Engineer: A proline wedged between a cysteine and a leucine marks a greasy loop on our target, the RlpA-like double-psi beta-barrel domain-containing protein from Marasmius oreades.

The target sequence is: MFFLQQSRSIFIMFSNKYTLAFLAIGAASVNAFTGTAYLAVAPRPPTIACPLVCPPSDIQPGVGVAPDKITEGRAHCCDTVAIAYGGHNIQARITGVCPSCHGSDNITLSTEVFQQIADPALGQIYPVVWNVLG

The starting minibinder, 65 residues in two helices, is: DEADRHIENFYRFQREFYREYRREMREARSPEERRRIREEYMRIFSKMFMEFLRELVRILERESQ

Backbone model:
């Protein structure tokens, strides 16, 4: 049993270094999704607009999520999400539903959102890590 | 396919629902009445959208089998 790999030591000793790292990693993993982000332009996955206009915000609209994210209560229309790709980190709002994303953590991004983290000519990017804020 | 037809049907209902909402908002006589109309329509729309999504999920899961 080695100090560097002792999960049992974390349980008993409560090492400040290992405990803090363990808790931080665990919290982030529980709340984060990882998938492909598709540029929502031709040829585009169909995206269904959320039914009502979101409250005014400086946060860019244009994220589409799988229907099951919404029916299962894991995401909602007008929610703000954090999106990470390739060392870039942005926030954007859920304003649509992506039926072809069903059963996955894949999302669609408008050009305005996509271009903040990648060249739109790529058409899709992976891995994209995202989570609902709030 | 079935999912596309379900989506098209929802868009049709949505257009009619928004038309009625706009009509009531034009006819409202006070800020309080507009607030009540907005709140009622938001509640109904949220329920309709959730029902639409639940059925869409059922369709998509059938099609993936």
């Amino acid at each position: 049993m080695f100090f560097l790999q002792q999960s049992r030591s974390i349980f008993i000793m409560f090492s400040n270094k290992y405990t803090l790292a363990f808790l931080a990693i665990g919290a982030a993993s529980v709340n984060a999704f990882t998938g492909t982000a598709y540029l929502a332009v031709a040829p585009r996955p169909p995206t269904i607009a959320c039914p009502l206009v979101c409250p005014p915000s400086d946060i860019q609209p244009g994220v589409g999520v799988a229907p099951d994210k919404i029916t299962e209560g894991r995401a909602h229309c007008c929610d703000t999400v954090a999106i990470a790709y390739g060392g870039h980190n942005i926030q954007a709002r859920i304003t649509g539903v992506c039926p072809s994303c069903h059963g996955s953590d894949n999302i669609t991004l408008s050009t305005e959102v996509f271009q903040q983290i990648a060249d739109p000519a790529l058409g899709q990017i992976y891995p994209v890590v995202w989570n609902v804020l709030g | 396919d079935e999912a596309d037809r379900h989506i098209e049907n929802f868009y049709r209902f949505q257009r009619e629902f928004y038309r009625e909402y706009r009509r009531e908002m034009r006819e409202a006589r006070s800020p309080e009445e507009r607030r009540r109309i907005r709140e009622e329509y938001m509640r109904i729309f949220s329920k309709m959208f959730m029902e639409f999504l639940r059925e869409l999920v059922r369709i998509l899961e059938r099609e993936s089998q």

Analyst: That proline is P51. All structures and outcomes here are computed by comparing predicted interfaces, and none is measured. Substitutions are always in the binder, and the residues it touches are the target's.

Engineer: Take F to Y at position 45, L to I at position 60 and E to K at position 61, all in the second helix. F45 touches P51, L60 touches P99 and H102, and E61 touches H102. Does predicted binding increase, decrease or stay unchanged?

Analyst: It is predicted to decrease sharply. Y45 adds a hydrogen bond to the A49 backbone, but I60 loses P99 and K61 leaves H102. Weaker contact there may outweigh the new bond.

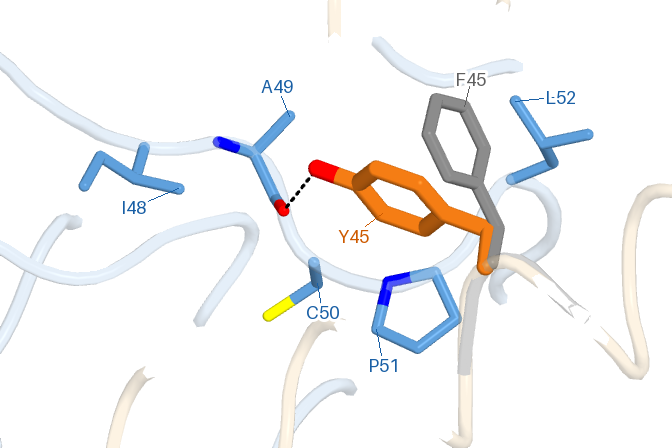
F to Y at position 45 near target A49 and P51, with the old side chain gray, the new one orange and target residues blue. These views use one predicted model apiece and draw its polar contacts as dashes; the text follows the consensus of the predictions, so the two can differ.

Engineer: Do M to F at position 42, F to L at position 45 and F to I at position 49 make a better binder? M42 grazes L52, F45 touches P51, and F49 meets P51, C77 and V97.

Analyst: No, a far worse one is predicted, with no reliable placement on the target. Isoleucine may be unable to span the patch that the binder's F49 ring covers.

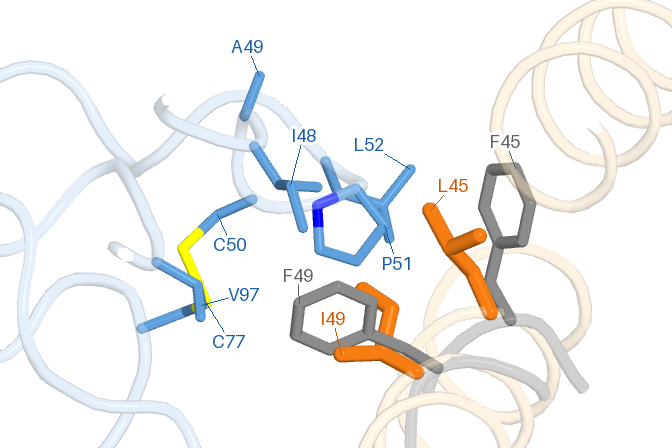
F to I at position 49 and F to L at position 45, with target P51, C77 and V97.

Engineer: Is the target predicted to be bound less tightly after Q to R at position 14, L to Y at position 53 and L to T at position 56? Q14, in the first helix, has no steady partner. L53 touches I70 and V97, and L56 touches P99.

Analyst: Yes, much less tightly in the prediction, and the binding geometry is uncertain. Tyrosine may crowd I70, while threonine offers P99 less nonpolar surface.

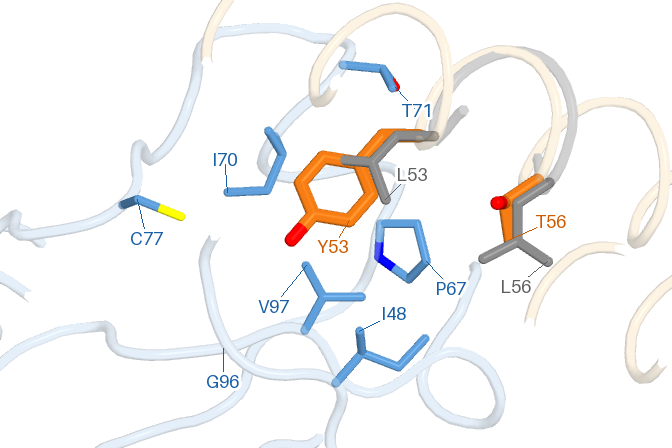
L to Y at position 53 and L to T at position 56, with target I70 and V97.

Engineer: How would you classify F to L at position 49, F to I at position 52 and L to G at position 60? F49 covers P51, C77 and V97, F52 touches I48, and L60 touches P99 and H102.

Analyst: As a large predicted decrease, with no trustworthy pose. Each substitution shrinks a hydrophobic side chain, and glycine also destabilizes helices, so any could contribute.

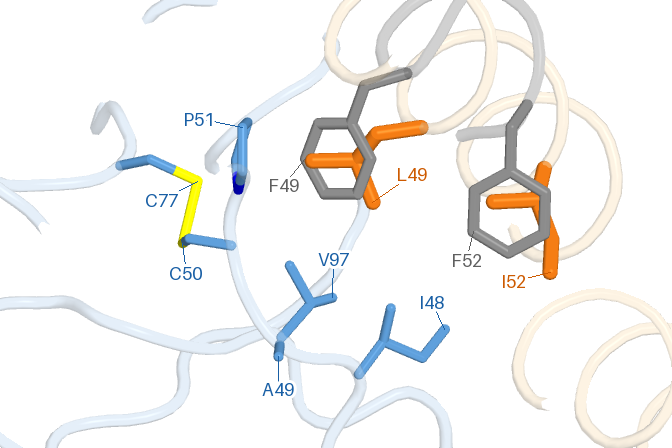
F to L at position 49 and F to I at position 52, with target I48, P51 and V97.

Engineer: Is the binder better with I to Y at position 7, M to I at position 50 and V to R at position 57? I7 touches I48, M50 touches T71, and V57 touches P67 and H102.

Analyst: No, it is predicted to be far worse. Y7 keeps I48 and R57 forms a salt bridge with E72, but the binder's L56 loses P99 and L60 loses H102. An exposed charge pair probably cannot repay that lost packing.

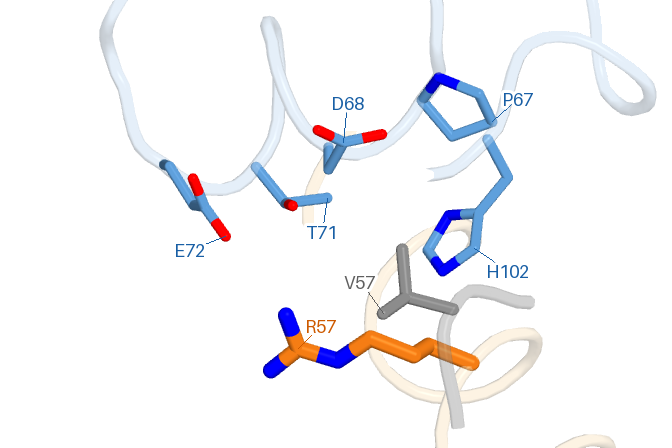
V to R at position 57, with target P67, E72 and H102.

Engineer: Does the modelled grip loosen with R to P at position 54 and L to I at position 60? R54 touches T71, and L60 touches P99 and H102.

Analyst: Yes, predicted binding is weaker. Both positions keep their partners, although the binder's M50 loses T71. Proline may distort the helix, and isoleucine's branched shape may fit less well.

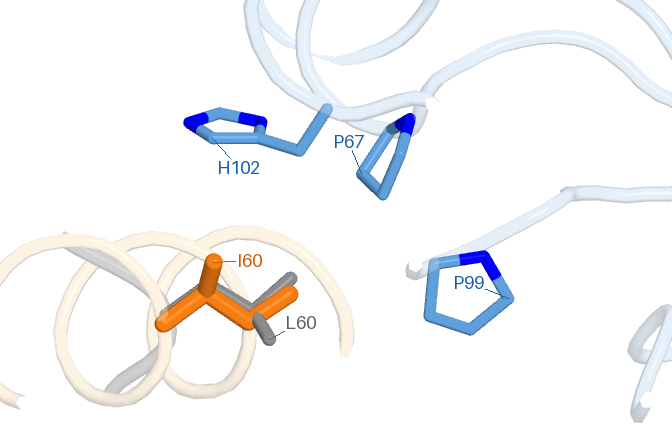
L to I at position 60, with target P99 and H102.

Engineer: Classify M to F at position 50, L to S at position 53 and L to A at position 56. M50 touches T71, L53 touches I70 and V97, and L56 touches P99.

Analyst: Predicted binding is greatly decreased, and no dependable complex emerges. A polar serine facing I70, combined with a short alanine facing P99, plausibly strips away too much hydrophobic contact.

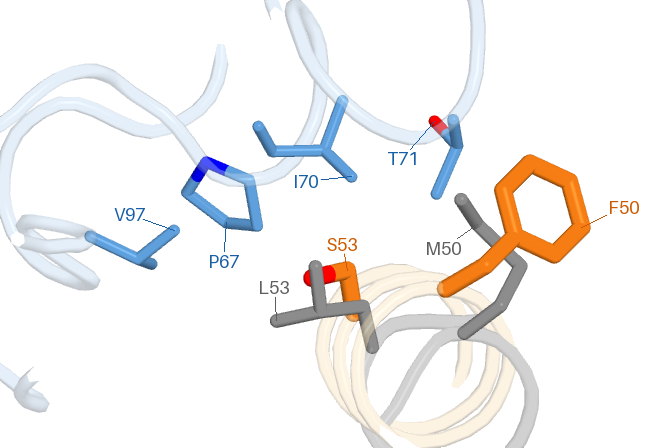
L to S at position 53 and M to F at position 50, with target I70, T71 and V97.

Engineer: Do Y to L at position 11 and Y to Q at position 18 improve the binder? These first-helix tyrosines touch I48 and L52, respectively.

Analyst: No, it is predicted to be about the same. L11 only brushes I48 and Q18 has no steady partner, so neither ring seems essential. The starting sequence remains the best design so far.

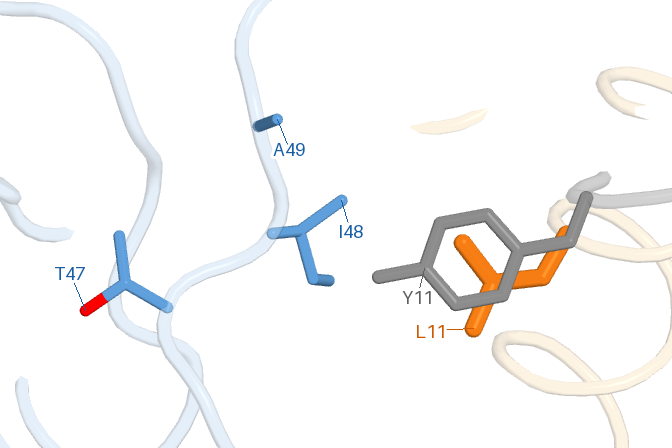
Y to L at position 11, with target I48.

Engineer: Is predicted binding less tight after F to Y at position 45, F to E at position 52 and L to T at position 56? The old residues touch P51, I48 and P99, respectively.

Analyst: Yes, less tight by prediction. The binder shifts, and its Y45 and Q14 hydrogen bond to the A49 backbone, but E52 and T56 lose their partners. Polar side chains probably suit I48 and P99 poorly.

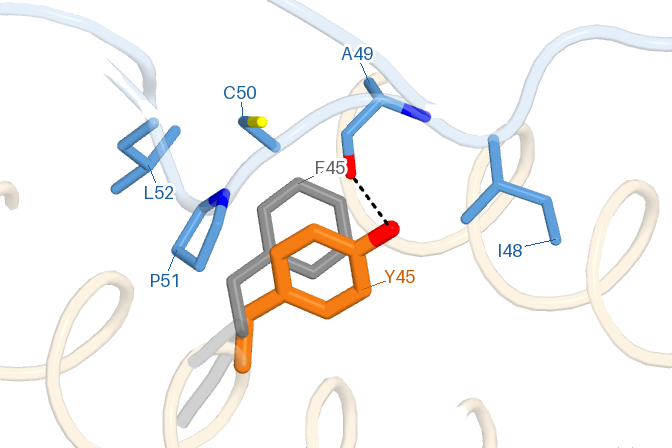
F to Y at position 45, with target A49 and P51.

Engineer: Which way does computed binding move with Y to Q at position 11, M to Q at position 42 and E to D at position 61? Y11 touches I48, M42 grazes L52, and E61 touches H102.

Analyst: Predicted binding increases, making this the best design so far. Q11 only skims I48, but Q42 meets V53 and D61 hydrogen bonds to H102. The binder's Q14 also bonds to the A49 backbone. The shorter acid may sit better against the histidine, though no substitution is isolated.

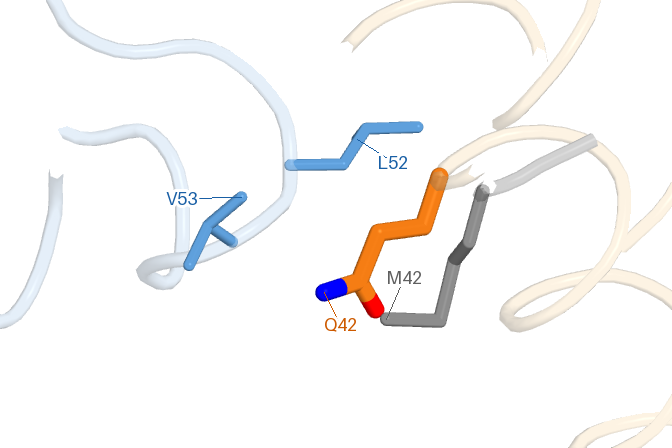
M to Q at position 42, with target L52 and V53.

Engineer: From there, do Q to I at position 42, F to W at position 49 and L to H at position 60 make a better binder? Q42 touches V53, F49 covers P51, C77 and V97, and L60 touches P99 and H102.

Analyst: No, the model predicts a far worse one. I42 moves to L52 and W49 adds A49 and C50, but H60 loses P99. Tryptophan may be too bulky despite its wider reach, or histidine too polar.

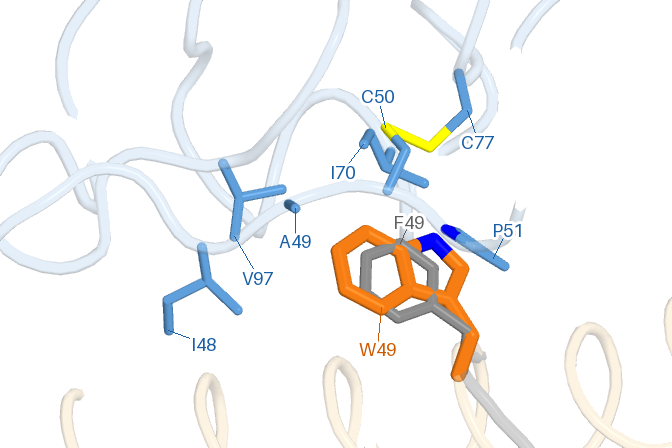
F to W at position 49, with target A49, C50, P51, C77 and V97.

Engineer: Is the target expected to be held less tightly after I to L at position 7, Y to F at position 21 and L to F at position 56? I7 touches I48 and P99, Y21 touches L52, and L56 touches P67 and P99.

Analyst: Yes, the predicted hold is weaker. F21 keeps L52, but L7 loses P99 and F56 trades P67 for I48. The binder's Q14 also loses its backbone bond. Shape seems to matter around these prolines, beyond greasiness alone.

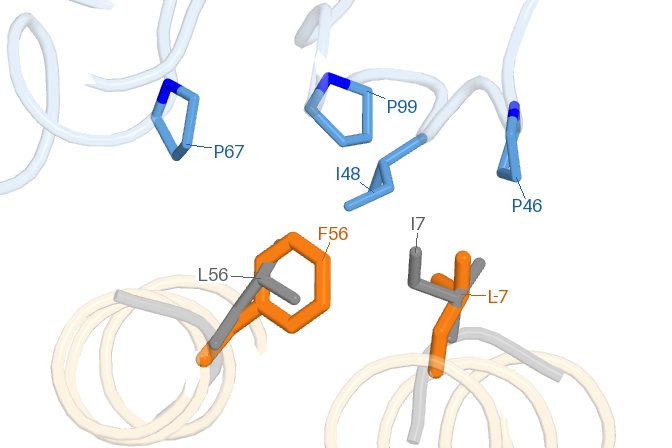
L to F at position 56 and I to L at position 7, with target I48, P67 and P99.

Engineer: Classify F to Y at position 10 and E to R at position 40. F10 grazes I48, and E40 has no steady partner.

Analyst: Predicted binding is increased, so this becomes the best design so far. Y10 only brushes I48 and P51, and R40 has no steady partner either. The binder's V57 regains H102 while Q14 loses its bond to A49. These contacts don't explain the gain.

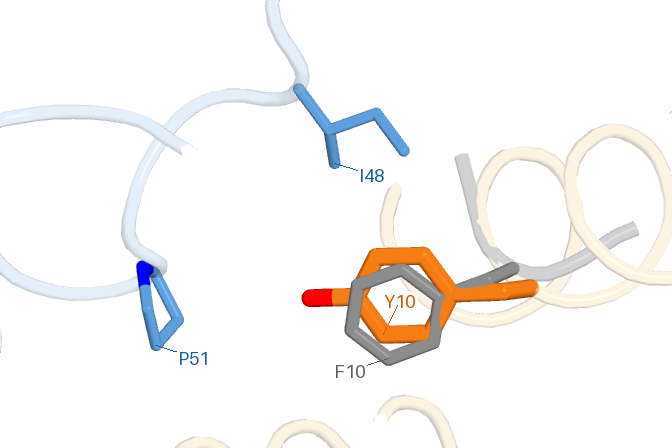
F to Y at position 10, with target I48 and P51.

Engineer: Is that binder improved by Q to R at position 14, F to G at position 45 and L to A at position 53? Q14 grazes P51, F45 now touches L52, and L53 touches I70 and V97.

Analyst: Yes, it is predicted to be better, and becomes the best design so far. R14 lies against A49 and P51 and hydrogen bonds to the C50 backbone. G45 skims P51, and A53 keeps I70. The binder's Y10 bonds to the A49 backbone, while F17 reaches P51 and L52. Removing bulk may let the loop settle against the first helix, with alanine keeping position 53 nonpolar.

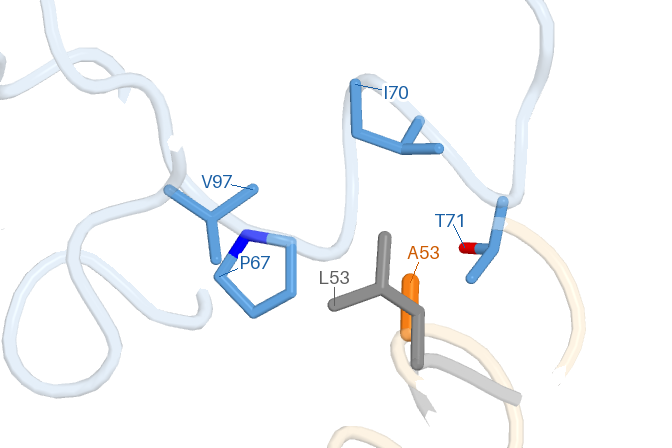
L to A at position 53, with target I70 and V97.

Engineer: Does predicted binding then weaken with Y to K at position 21, R to M at position 54 and D to S at position 61? Y21 touches L52, R54 touches T71, and D61 hydrogen bonds to H102.

Analyst: Yes, it is predicted to weaken greatly. M54 keeps T71, but K21 leaves L52 and S61 merely grazes H102. The binder's Y10, R14 and F17 also lose loop contacts. Both ends of the interface probably loosen.

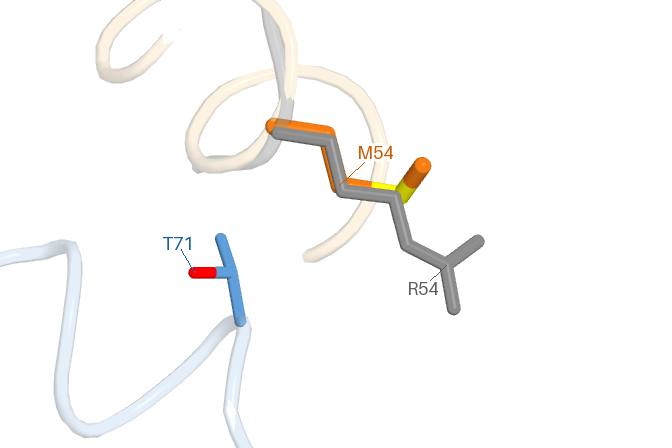
R to M at position 54, with target T71.

Engineer: How do you classify R to Q at position 14, V to A at position 57 and L to I at position 60? R14 holds A49, C50 and P51, V57 touches P67 and D68, and L60 touches P99 and H102.

Analyst: As a steep predicted decrease. Q14 bonds to the A49 backbone and I60 keeps its partners, but A57 makes only glancing contacts. The binder's Y10, F17 and Y18 lose loop contacts too. Alanine may leave a gap beside P67.

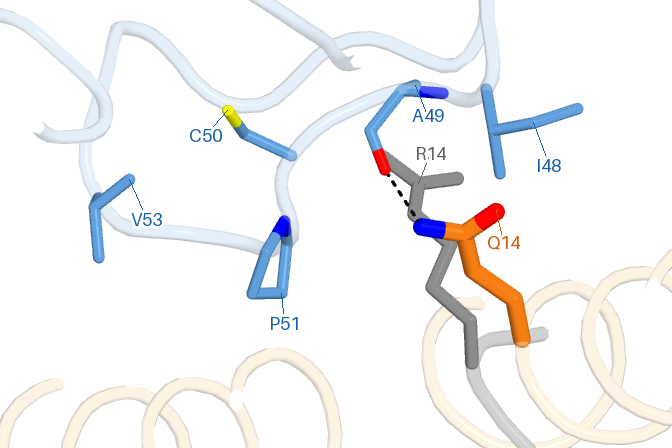
R to Q at position 14, with target A49, C50 and P51.

Engineer: Do R to Q at position 14, Y to F at position 21 and R to Y at position 38 give a better binder? R14 holds A49, C50 and P51, and Y21 touches L52. R38 touches L52 and P55 and bonds to the V53 backbone.

Analyst: No, the prediction is about the same. Q14 bonds to the P51 backbone, F21 keeps L52, and Y38 keeps L52 and P55. Glutamine appears workable here, which points to positions 57 and 60 for the previous drop.

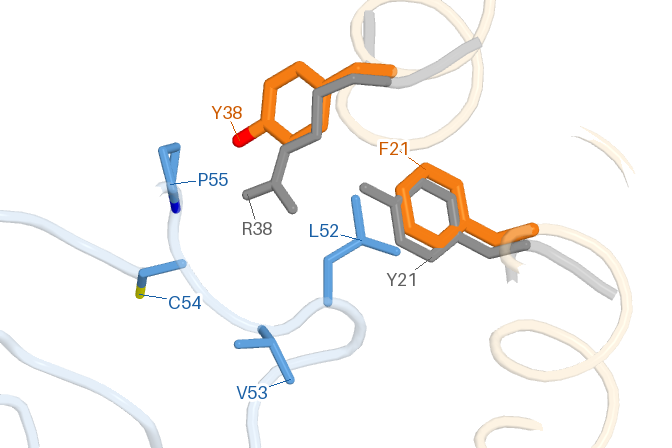
R to Y at position 38 and Y to F at position 21, with target L52, V53 and P55.

Engineer: Is the target predicted to be bound less tightly after M to F at position 50 and R to E at position 54? M50 touches I70 and T71, and R54 touches T71.

Analyst: No, about equally tightly in the prediction. F50 keeps both partners, and E54 just brushes T71. This edge seems tolerant of a ring and a reversed charge.

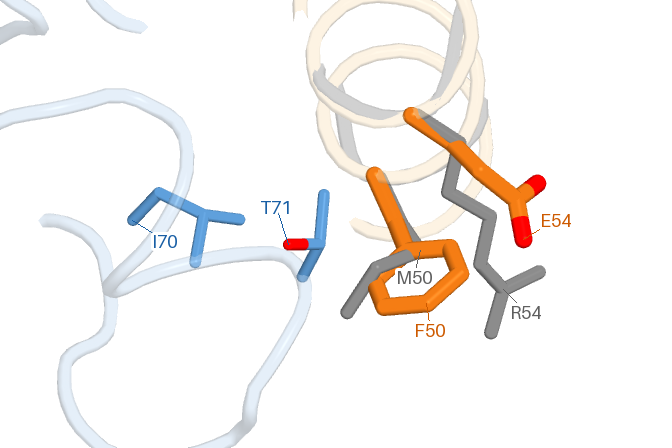
M to F at position 50 and R to E at position 54, with target I70 and T71.

Engineer: Classify Y to Q at position 18 and Y to F at position 21. Y18 touches L52 and V53, and Y21 touches L52.

Analyst: Predicted binding is essentially unchanged. Q18 bonds to the P51 backbone and F21 keeps L52, while the binder's R38 loses its contacts. The new bond may offset those losses, and Y21's hydroxyl looks dispensable.

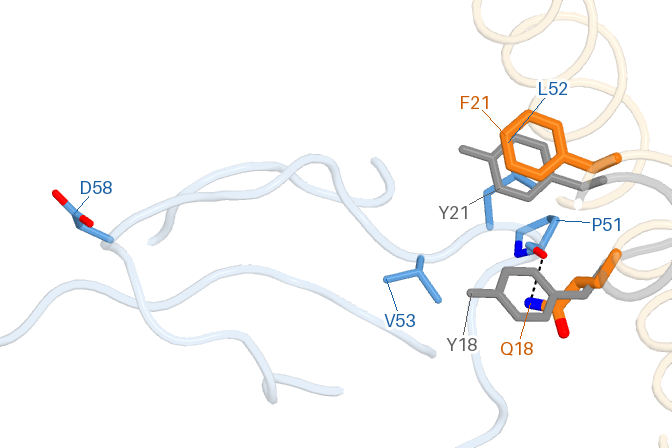
Y to Q at position 18 and Y to F at position 21, with target P51, L52 and V53.

Engineer: Which design is best overall?

Analyst: The one carrying Y10, Q11, R14, R40, Q42, G45, A53 and D61. It has a confidently modelled interface and is predicted to bind far better than the start.

Its sequence is: DEADRHIENYQRFRREFYREYRREMREARSPEERRRIRERYQRIGSKMFMEFARELVRILDRESQ

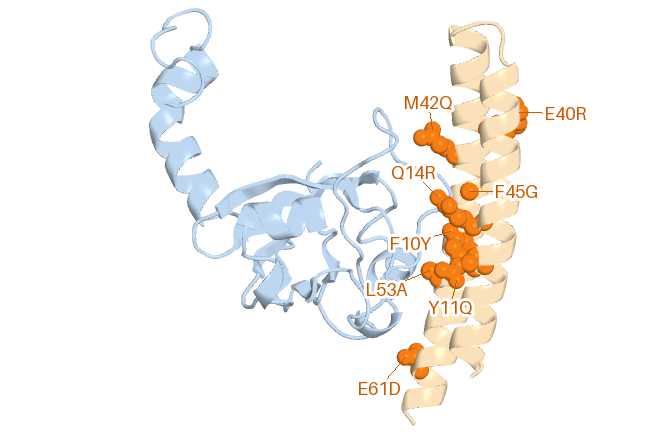
The final complex, with the target pale blue, the binder pale orange and side chains differing from the start as orange spheres.

Engineer: What does this target want from a binder?

Analyst: The predictions favor a fitted hydrophobic core, although grouped substitutions leave individual roles uncertain. The binder's F49 spans P51, I70, C77 and V97, I7 and F52 meet I48, and L56, V57 and L60 cover P67 and P99. Around the target's loop, they favor rings at binder positions 17 and 21 against L52, and hydrogen bond donors at 10 and 14 for the backbone. At the other end, a short acid at 61 suits H102.

Small residues at binder positions 45 and 53 are favored in combination with R14, while 11, 18, 38 and 50 tolerate change. The predictions argue against resizing F49, proline within the second helix, polar residues facing I48 or P99 from positions 52, 56 and 60, and trading core packing for an exposed salt bridge.